A binder at this site has to meet several kinds of chemistry at once. The target, a bacterial retroviral-type aspartyl protease, offers nonpolar side chains that can be shielded from water, strand backbone that can accept and donate hydrogen bonds, and charges of both signs. The problem is to cover the nonpolar surface without leaving polar groups buried and unpaired.

Target sequence: MRDAQRFSFTEGFDAFGVPDALPQMPLNLIYLGSELEVLALLDTGASVNVLPYNVGLQLGAVWEEQTTSVTLAGNLASVEARGLLVSAQIGNFDPVRLVFAWSQSDEAPLLLGRMNFFLEFDVCFYRSQLIFEVRPKLQNGL

Starting minibinder, 92 residues: NNSSDAEVTFSFGAPGESEEDKKLFKSLQKIFSKFSKEEKEDLAEILEEILHDKGKELDSKTRKKLLMMRDIAIIQLFQIALKEEQFELFSQ

A model of the two together, with the target as the first chain:
Amino acid sequence: MRDAQRFSFTEGFDAFGVPDALPQMPLNLIYLGSELEVLALLDTGASVNVLPYNVGLQLGAVWEEQTTSVTLAGNLASVEARGLLVSAQIGNFDPVRLVFAWSQSDEAPLLLGRMNFFLEFDVCFYRSQLIFEVRPKLQNGL
Amino acid sequence: NNSSDAEVTFSFGAPGESEEDKKLFKSLQKIFSKFSKEEKEDLAEILEEILHDKGKELDSKTRKKLLMMRDIAIIQLFQIALKEEQFELFSQ
């Protein structure tokens, strides 16, 4: 994997009206033959990938059929989450399998976290340029 | 957002309803532990497709076993990710 894909930060304003920018990346989620384009926040502070309730429903997942429990801490601790395996396609890269904590909250953010997005990809943030670059990690044998 | 600052605690395991279910779960965990990461990913996807296409037509006992097998694969994929994260931190 020698090429990186470049993305722009999403510009906007915070709750105080001050300009803000977040590393949000478009990606295509693939589940049971369904595809859904989403915007996900790259968050090194998140231990796990998080999927909002409504997004899992749009992919065709059935909440009652996912019985593996994932316990989230902090603000999301009051809402149950269940494990879901979803393929993601980022830019021109081959799809990768990501494990998500599928939250029973539509208010949950869509996060890409350490387990396992940052295990599958390296990321360089160029905050002064409002860009970031994503590259799949090299497999064993390099 | 407070979710980005939150620590995630994993609780792995299918809900156990009976001693027979717990015993089957442990037995299947041993079998699945011998599969590679890619084999677990493939099995979870295949089982999900079977459950989606035929889940309502299966008897409840068979359906429960397939759900358990899919869940075990997902649990072990989370466990692999946790071990890989710990290895990267340790080896830095």
């Amino acid at each position: 994997m020698r090429d990186a894909q470049r993305f722009s930060f999403t510009e906007g304003f915070d709750a105080f009206g001050v300009p803000d920018a977040l590393p949000q990346m478009p990606l295509n989620l693939i589940y049971l033959g369904s595809e859904l384009e989403v915007l996900a926040l790259l968050d090194t502070g998140a231990s796990v990938n998080v999927l909002p309730y409504n997004v899992g429903l749009q992919l065709g997942a059935v909440w009652e059929e996912q019985t593996t429990s994932v316990t989230l801490a902090g603000n999301l601790a009051s809402v149950e989450a269940r494990g879901l395996l979803v393929s993601a396609q980022i830019g021109n890269f081959d799809p990768v399998r990501l494990v998500f904590a599928w939250s029973q909250s539509d208010e949950a953010p869509l996060l890409l976290g350490r387990m396992n997005f940052f295990l599958e990809f390296d990321v360089c943030f160029y905050r002064s340029q409002l860009i970031f670059e994503v590259r799949p990690k090299l497999q064993n044998g390099l | 957002n407070n979710s980005s600052d939150a620590e995630v605690t994993f609780s792995f395991g299918a809900p156990g309803e009976s001693e027979e279910d717990k015993k089957l779960f442990k037995s299947l965990q041993k079998i699945f532990s011998k599969f590679s990461k890619e084999e677990k990913e493939d099995l979870a996807e295949i089982l999900e497709e079977i459950l989606h296409d035929k889940g309502k037509e299966l008897d409840s006992k068979t359906r429960k076993k397939l759900l358990m097998m899919r869940d075990i694969a997902i649990i072990q994929l989370f466990q692999i990710a946790l071990k890989e994260e710990q290895f990267e931190l340790f080896s830095q």

Initially, the binder's short strand lies beside target V70 and T71. Its second helix faces target Y31, L32 and R97, and its third runs from target E65, past V99, to M115 and L119.

All structures here are models, and every gain, loss or tie in binding is computed, not measured. Each step makes several replacements in the template, meaning the best design so far. Replacements always refer to the binder.

## Step 1: positions 9, 27 and 41

With T9→S, S27→I and E41→L, the design is predicted to bind much worse. Binder T9 pairs with the backbone of target T71, whereas S9 only brushes target S69 and V70. Binder L41 gives up a salt bridge to target R97 but gains nonpolar contact with target L85. Position 27 stays away from the interface. Disturbed strand pairing may contribute, though no replacement is isolated.

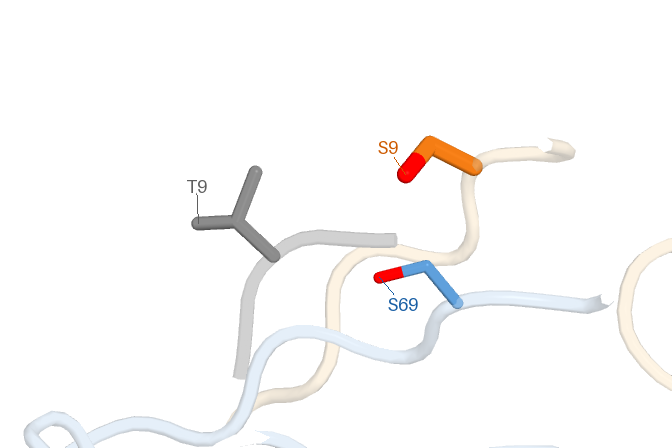
T9→S near target S69, with the old binder overlaid on the new pose, the old side chain gray, the new one orange and target residues blue. Only one of the repeated predictions is pictured each time, with dashes for its possible hydrogen bonds; some don't hold up in repeat predictions, and the text doesn't count them.

## Step 2: positions 41, 81, 82 and 85

E41→L, A81→Y, L82→K and E85→D together are predicted to strengthen binding. On the third helix, binder A81 reaches only target M115, while Y81 spreads across target V99, M115, N116 and L119 and hydrogen-bonds to N116. A broad ring with a polar tip plausibly suits this mixed surface. Binder K82 still rests against target M115, and D85 keeps the salt bridge to target R114. Binder L41 again meets target L85, with binder E38 now pairing with target R97. This design becomes the template.

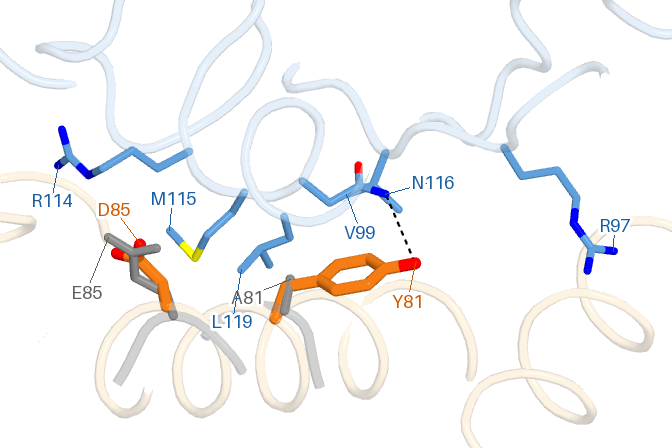
A81→Y and E85→D with target V99, R114, M115, N116 and L119.

## Step 3: positions 42, 75, 77 and 85

A far poorer predicted binder results from D42→E, I75→K, L77→F and D85→N. The salt bridges from binder position 42 to target R97 and from position 85 to target R114 both disappear, and K75 abandons target T68. Binder F77 gains contact with target V99 and N116, but neighbouring F78 shifts off target V48 and V70. The lost charge pairs and rearranged packing probably outweigh what the new ring adds.

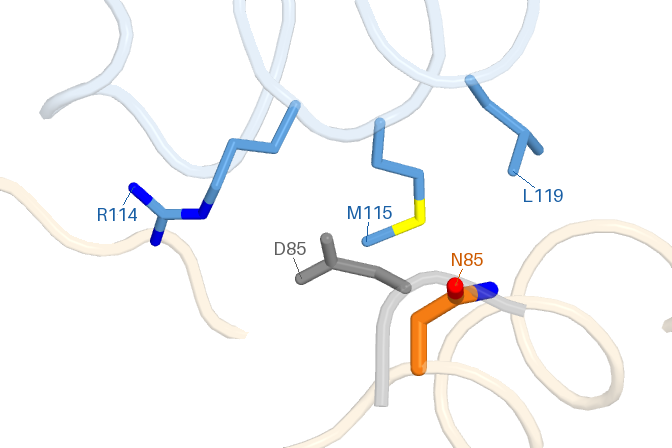
D85→N beside target R114, M115 and L119.

## Step 4: positions 8, 38, 81 and 82

The combination of V8→L, E38→S, Y81→E and K82→Y is predicted to weaken binding sharply. Binder E81 holds none of the tyrosine's contacts, and Y82 only grazes target M115 and L119, so a ring one position along appears to be no substitute. Binder S38 cannot form the salt bridge to target R97. Firmer contact between binder L8 and target V48 does not make up for these losses.

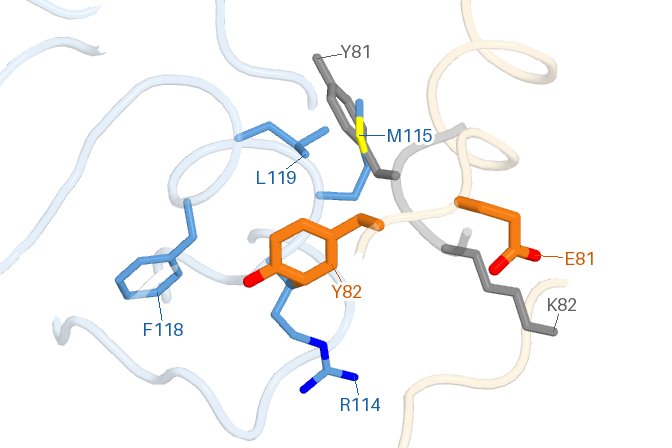
Y81→E and K82→Y near target R114, M115, F118 and L119, with the old binder overlaid on the new pose.

## Step 5: positions 81, 85 and 87

Y81→Q, D85→L and F87→Y give a poorer predicted binder. Binder Q81 still covers target M115, N116 and L119, but loses V99 and the hydrogen bond to N116. Binder L85 trades the salt bridge with target R114 for nonpolar contact, while position 87 remains uninvolved. The binder's strand also slips from its pairing, so the cost may be spread over both regions.

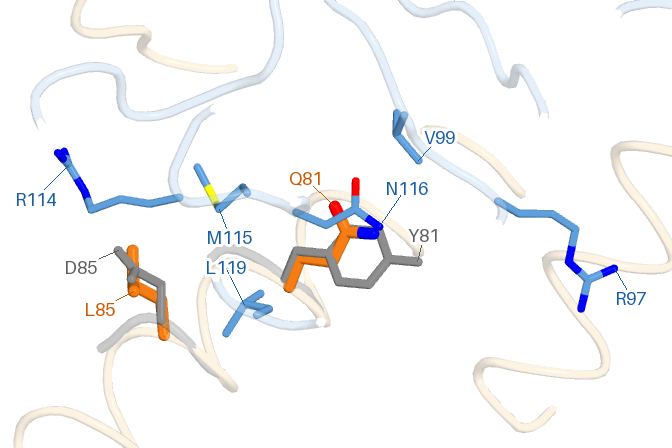
Y81→Q and D85→L with target V99, R114, M115, N116 and L119.

## Step 6: positions 70, 71 and 75

After R70→F, D71→E and I75→V, the design is predicted to bind worse. Binder R70 hydrogen-bonds to target Q66 and the backbone of E65, which phenylalanine cannot do. Binder E71 still touches target T67 but loses aspartate's hydrogen bonds to it. Binder V75 preserves contact with target T68. This target loop seems to need well-placed polar partners.

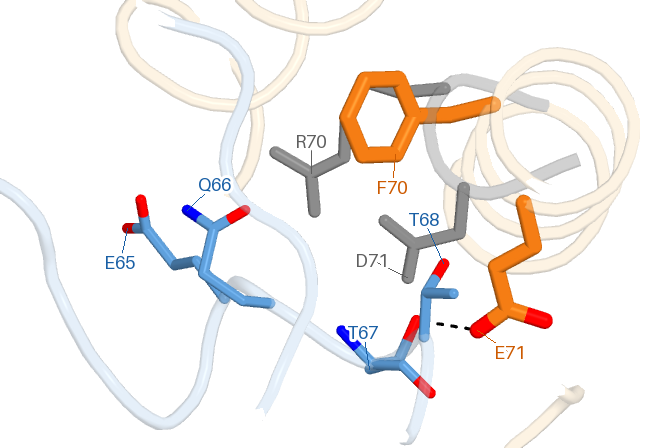
R70→F and D71→E beside target E65, Q66, T67 and T68.

## Step 7: positions 7, 41 and 84

E7→S, L41→T and E84→Y are predicted to weaken binding. The contacts explain little: binder S7 remains peripheral, T41 still meets target L85 and R97, and Y84 still meets target L119. Threonine may cover target L85 less well than leucine, and binder F78 also loses touch with target V48.

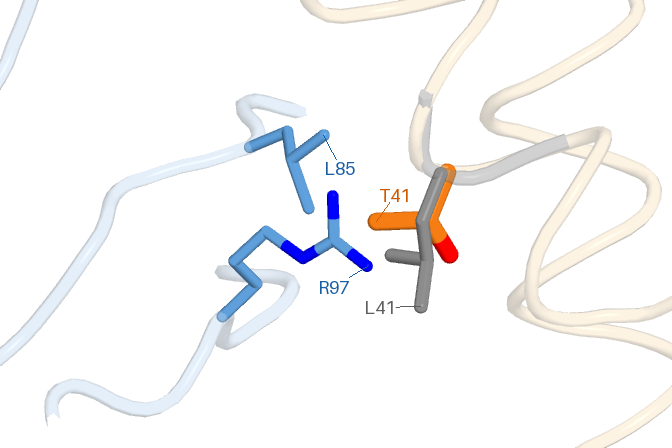
L41→T against target L85 and R97.

## Step 8: positions 38, 41 and 49

The design carrying E38→K, L41→V and E49→M is a poorer predicted binder. Reversing the charge at binder position 38 removes a salt bridge to target R97, and the one from binder D42 goes too. The shorter V41 no longer reaches target L85. Binder M49, like the glutamate before it, only skims target L32. Weaker charge matching and reduced nonpolar coverage are both plausible causes.

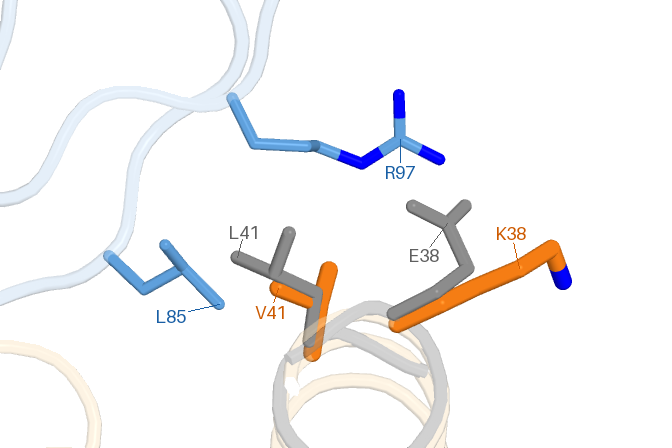
E38→K and L41→V near target L85 and R97.

## Step 9: positions 75, 81 and 88

With I75→L, Y81→D and E88→Q, predicted binding is weaker. Binder L75 keeps contact with target T68, but D81 makes only glancing contact with target R114 and M115, and neutral Q88 loses the salt bridge to target K137. As in step 4, an acid at binder position 81 appears poorly suited to the largely nonpolar patch that tyrosine covers.

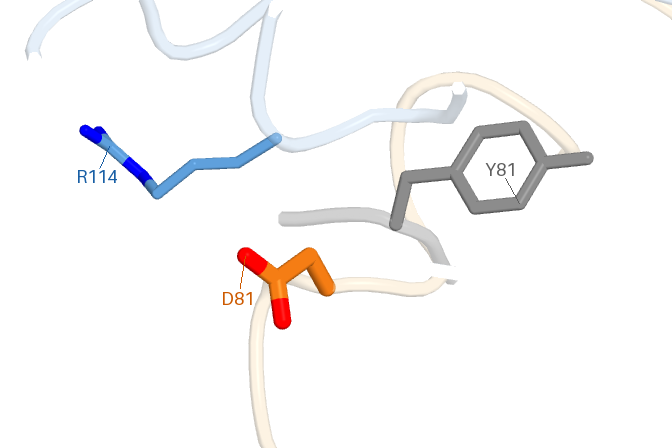
Y81→D near target R114, with the old binder overlaid on the new pose.

## Step 10: positions 7, 48 and 55

E7→K, E48→A and G55→S yield a better predicted binder. None of the new side chains makes a firm contact, and A48 even gives up a hydrogen bond to target Y31. Elsewhere, binder V8 settles against target V48 and binder I74 against target L85.

The reason is unclear from the contacts. Binder E48 lies near target E65 in the starting model, so removing its charge may ease repulsion, and alanine also favors a helix. These three replacements are carried forward in the new template.

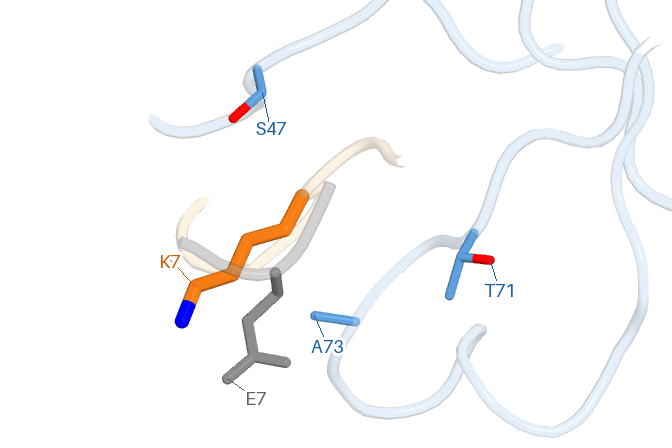
E7→K near target S47, T71 and A73.

## Step 11: positions 49, 67 and 71

E49→K, L67→I and D71→N leave predicted binding about the same. Binder K49 stays at the fringe of target L32, and I67 keeps contact with target E65. Binder N71 hydrogen-bonds to target T67 and T68 and the backbone of E65, while binder R70 loses its bond to that backbone. Position 71 apparently needs hydrogen bonding more than charge. The template is retained.

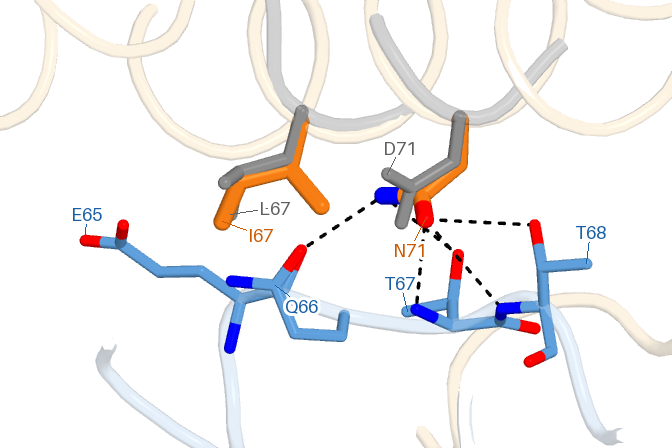
L67→I and D71→N with target E65, Q66, T67 and T68.

## Step 12: positions 11, 41, 71 and 78

The set S11→A, L41→M, D71→Y and F78→Y is predicted to bind worse. Binder Y71 lies against target T67 and T68 without aspartate's hydrogen bonds. Binder Y78 exchanges target V48 for V70, bringing a hydroxyl into nonpolar surroundings where it may be costly to bury. Backbone pairing with target S69 and T71 is also lost, while binder M41 preserves leucine's contacts.

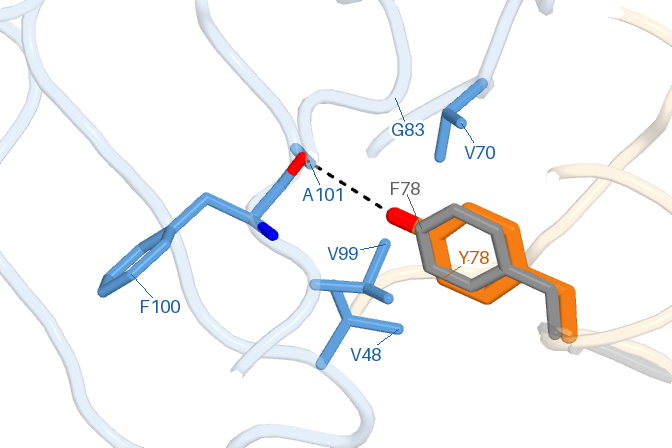
F78→Y among target V48, V70, G83 and V99.

## Step 13: positions 2, 10, 13 and 77

Predicted binding is essentially unchanged by N2→K, F10→A, G13→H and L77→M. Binder A10 loses the ring's contact with target V70, and H13 swaps a backbone bond to target T67 for contact with S69. Binder K2 stays clear of the target, and M77 only brushes target V99. The strand's bond to target T71 also goes, suggesting that its individual contacts are dispensable.

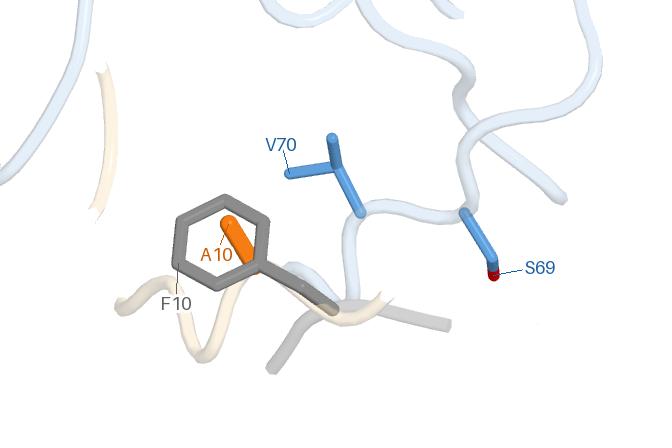
F10→A near target S69 and V70.

## Step 14: positions 4, 6, 9 and 11

S4→D, A6→V, T9→S and S11→K produce a comparable predicted binder. The strand slides along its partner, with binder S9 now pairing with target S69 and K11 with target T67. Binder K11 also forms a salt bridge to target E80, though close to the like charge of target R82. Binder D4 loses the bond to target G45, and V6 moves from target S47 to M115. Since T9→S is tolerated here, it is unlikely to explain step 1 by itself.

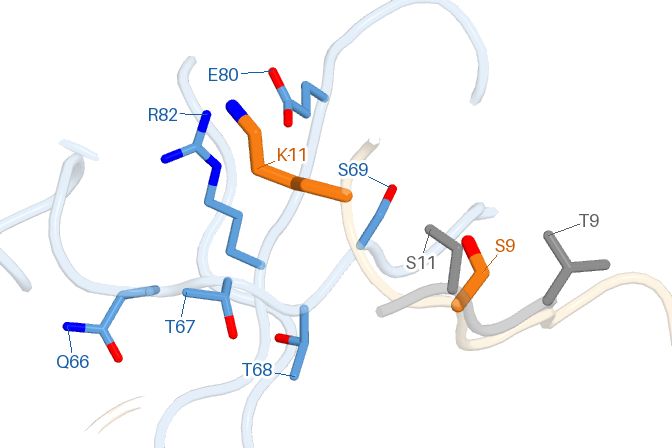
T9→S and S11→K near target T67, S69, E80 and R82, with the old binder overlaid on the new pose.

## Step 15: positions 8, 48 and 70

With V8→I, A48→T and R70→D, the design is predicted to bind far worse. The complex cannot be modelled reliably, so the new contacts are unknown. In the template, binder V8 rests against target V48, A48 skims target Y31 and L32, and R70 bonds to target E65 and Q66. An aspartate near target E65 could be repelled, but that is conjecture.

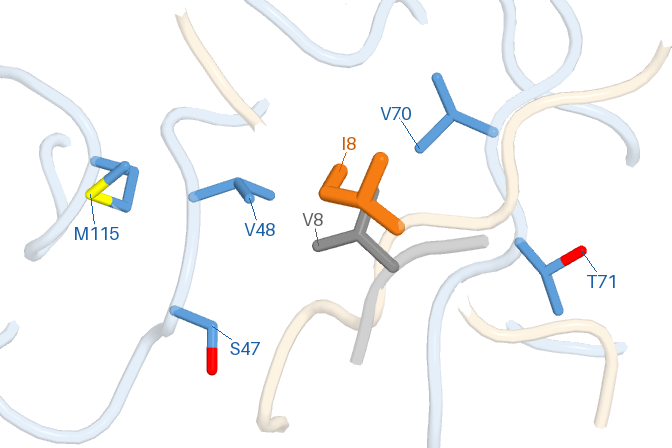
V8→I near target S47, V48, V70 and M115.

## Step 16: positions 5, 6, 11 and 12

D5→N, A6→V, S11→E and F12→P make little difference to predicted binding. Binder N5 remains peripheral, V6 loses a backbone hydrogen bond to target S47, and P12 gives up a faint contact with target T67. Binder E11 pairs with the backbone of target T67 instead of S69. The strand again seems able to accept another alignment.

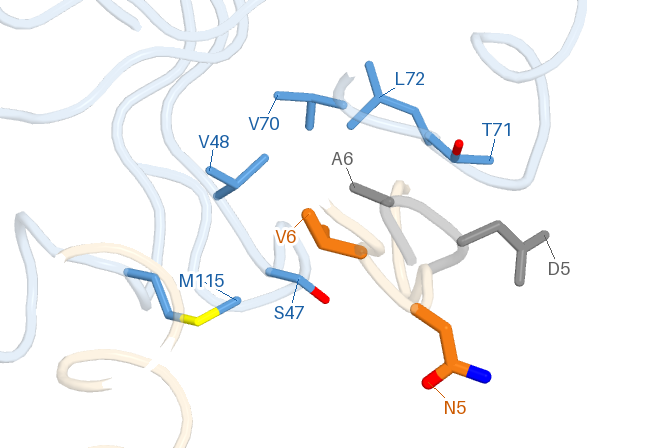
D5→N and A6→V near target S47, V48, V70 and T71, with the old binder overlaid on the new pose.

## Step 17: positions 3, 12 and 70

The variant with S3→N, F12→E and R70→K is predicted to bind about as well as the template. Binder positions 3 and 12 have little contact before or after. Binder K70 reproduces arginine's hydrogen bonds to target Q66 and the backbone of E65, suggesting that another long donor can fill this role.

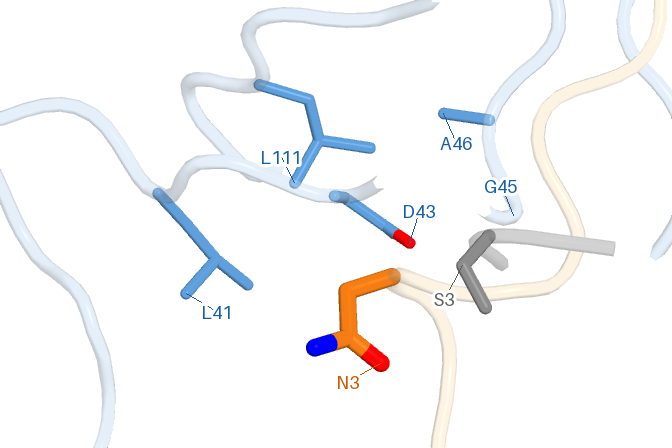
S3→N near target D43, G45, A46 and L111.

## Step 18: positions 4, 9 and 70

S4→T, T9→I and R70→Q also preserve predicted binding. Binder T4 loses the backbone bond to target G45, while I9 maintains backbone pairing with target T71. Binder Q70 drops the bond to target Q66 but keeps the one to the backbone of E65. Positive charge therefore seems optional here, and the ability to donate a hydrogen bond would distinguish arginine, lysine and glutamine from phenylalanine and aspartate.

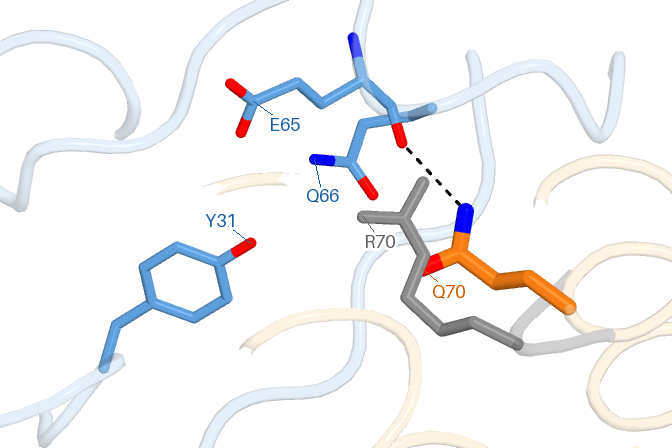
R70→Q with target Y31, E65 and Q66.

## Step 19: positions 13, 45, 75 and 77

G13→S, E45→Q, I75→N and L77→F are predicted to weaken binding greatly. Binder S13 keeps the backbone bond to target T67, but Q45 loses the salt bridge to target R97, and N75 retains only slight contact with target T68. Binder F77 reaches target V99 and N116 as binder Y81 loses V99, so the rings may compete. Step 3 likewise combines F77, a polar residue at 75 and a broken bridge to target R97, leaving these effects inseparable.

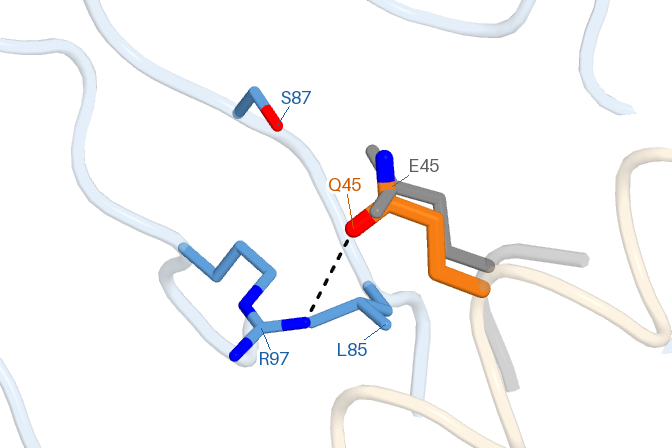
E45→Q near target L85, S87 and R97.

## What the predictions favor

The best design is the template from step 10, carrying E7→K, E41→L, E48→A, G55→S, A81→Y, L82→K and E85→D. It is predicted to bind better than the starting design, with a confidently modelled interface.

Final sequence: NNSSDAKVTFSFGAPGESEEDKKLFKSLQKIFSKFSKEEKLDLAEILAEILHDKSKELDSKTRKKLLMMRDIAIIQLFQIYKKEDQFELFSQ

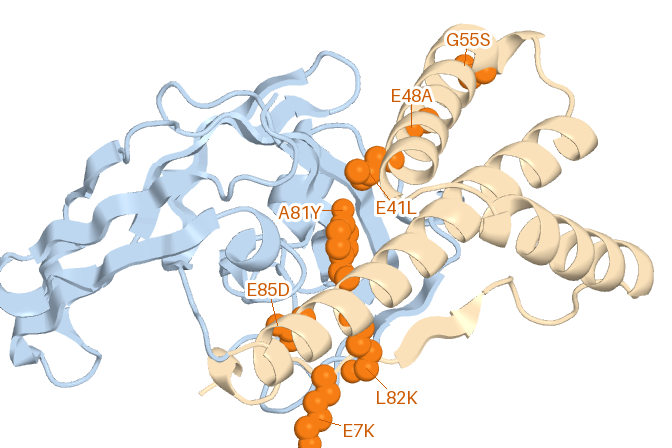
The whole final complex, with the target pale blue, the binder pale orange and side chains that differ from the start as orange spheres.

Because replacements come in groups, these preferences are inferences. The predictions favor a mostly nonpolar face on the binder's third helix: I74 against target G83 and L85, I75 against target T68, F78 against target V48 and V99, and Y81 spanning target V99, M115, N116 and L119. On the binder's second helix, they favor leucine at 41, covering target L85.

Around this core, they favor acids at binder positions 38, 42 and 45 for target R97, at 85 for target R114 and at 88 for target K137. The target's E65 to T68 stretch suits a long hydrogen-bond donor at binder position 70 and aspartate or asparagine at 71. The binder's strand and the loop before it tolerate varied side chains and shifted pairing.

The changes to avoid, on these predictions, are losing the ring at binder position 81, breaking the salt bridges to target R97 or R114, and placing phenylalanine or aspartate at 70, a bulkier residue at 71, a polar one at 75, phenylalanine at 77 or tyrosine at 78.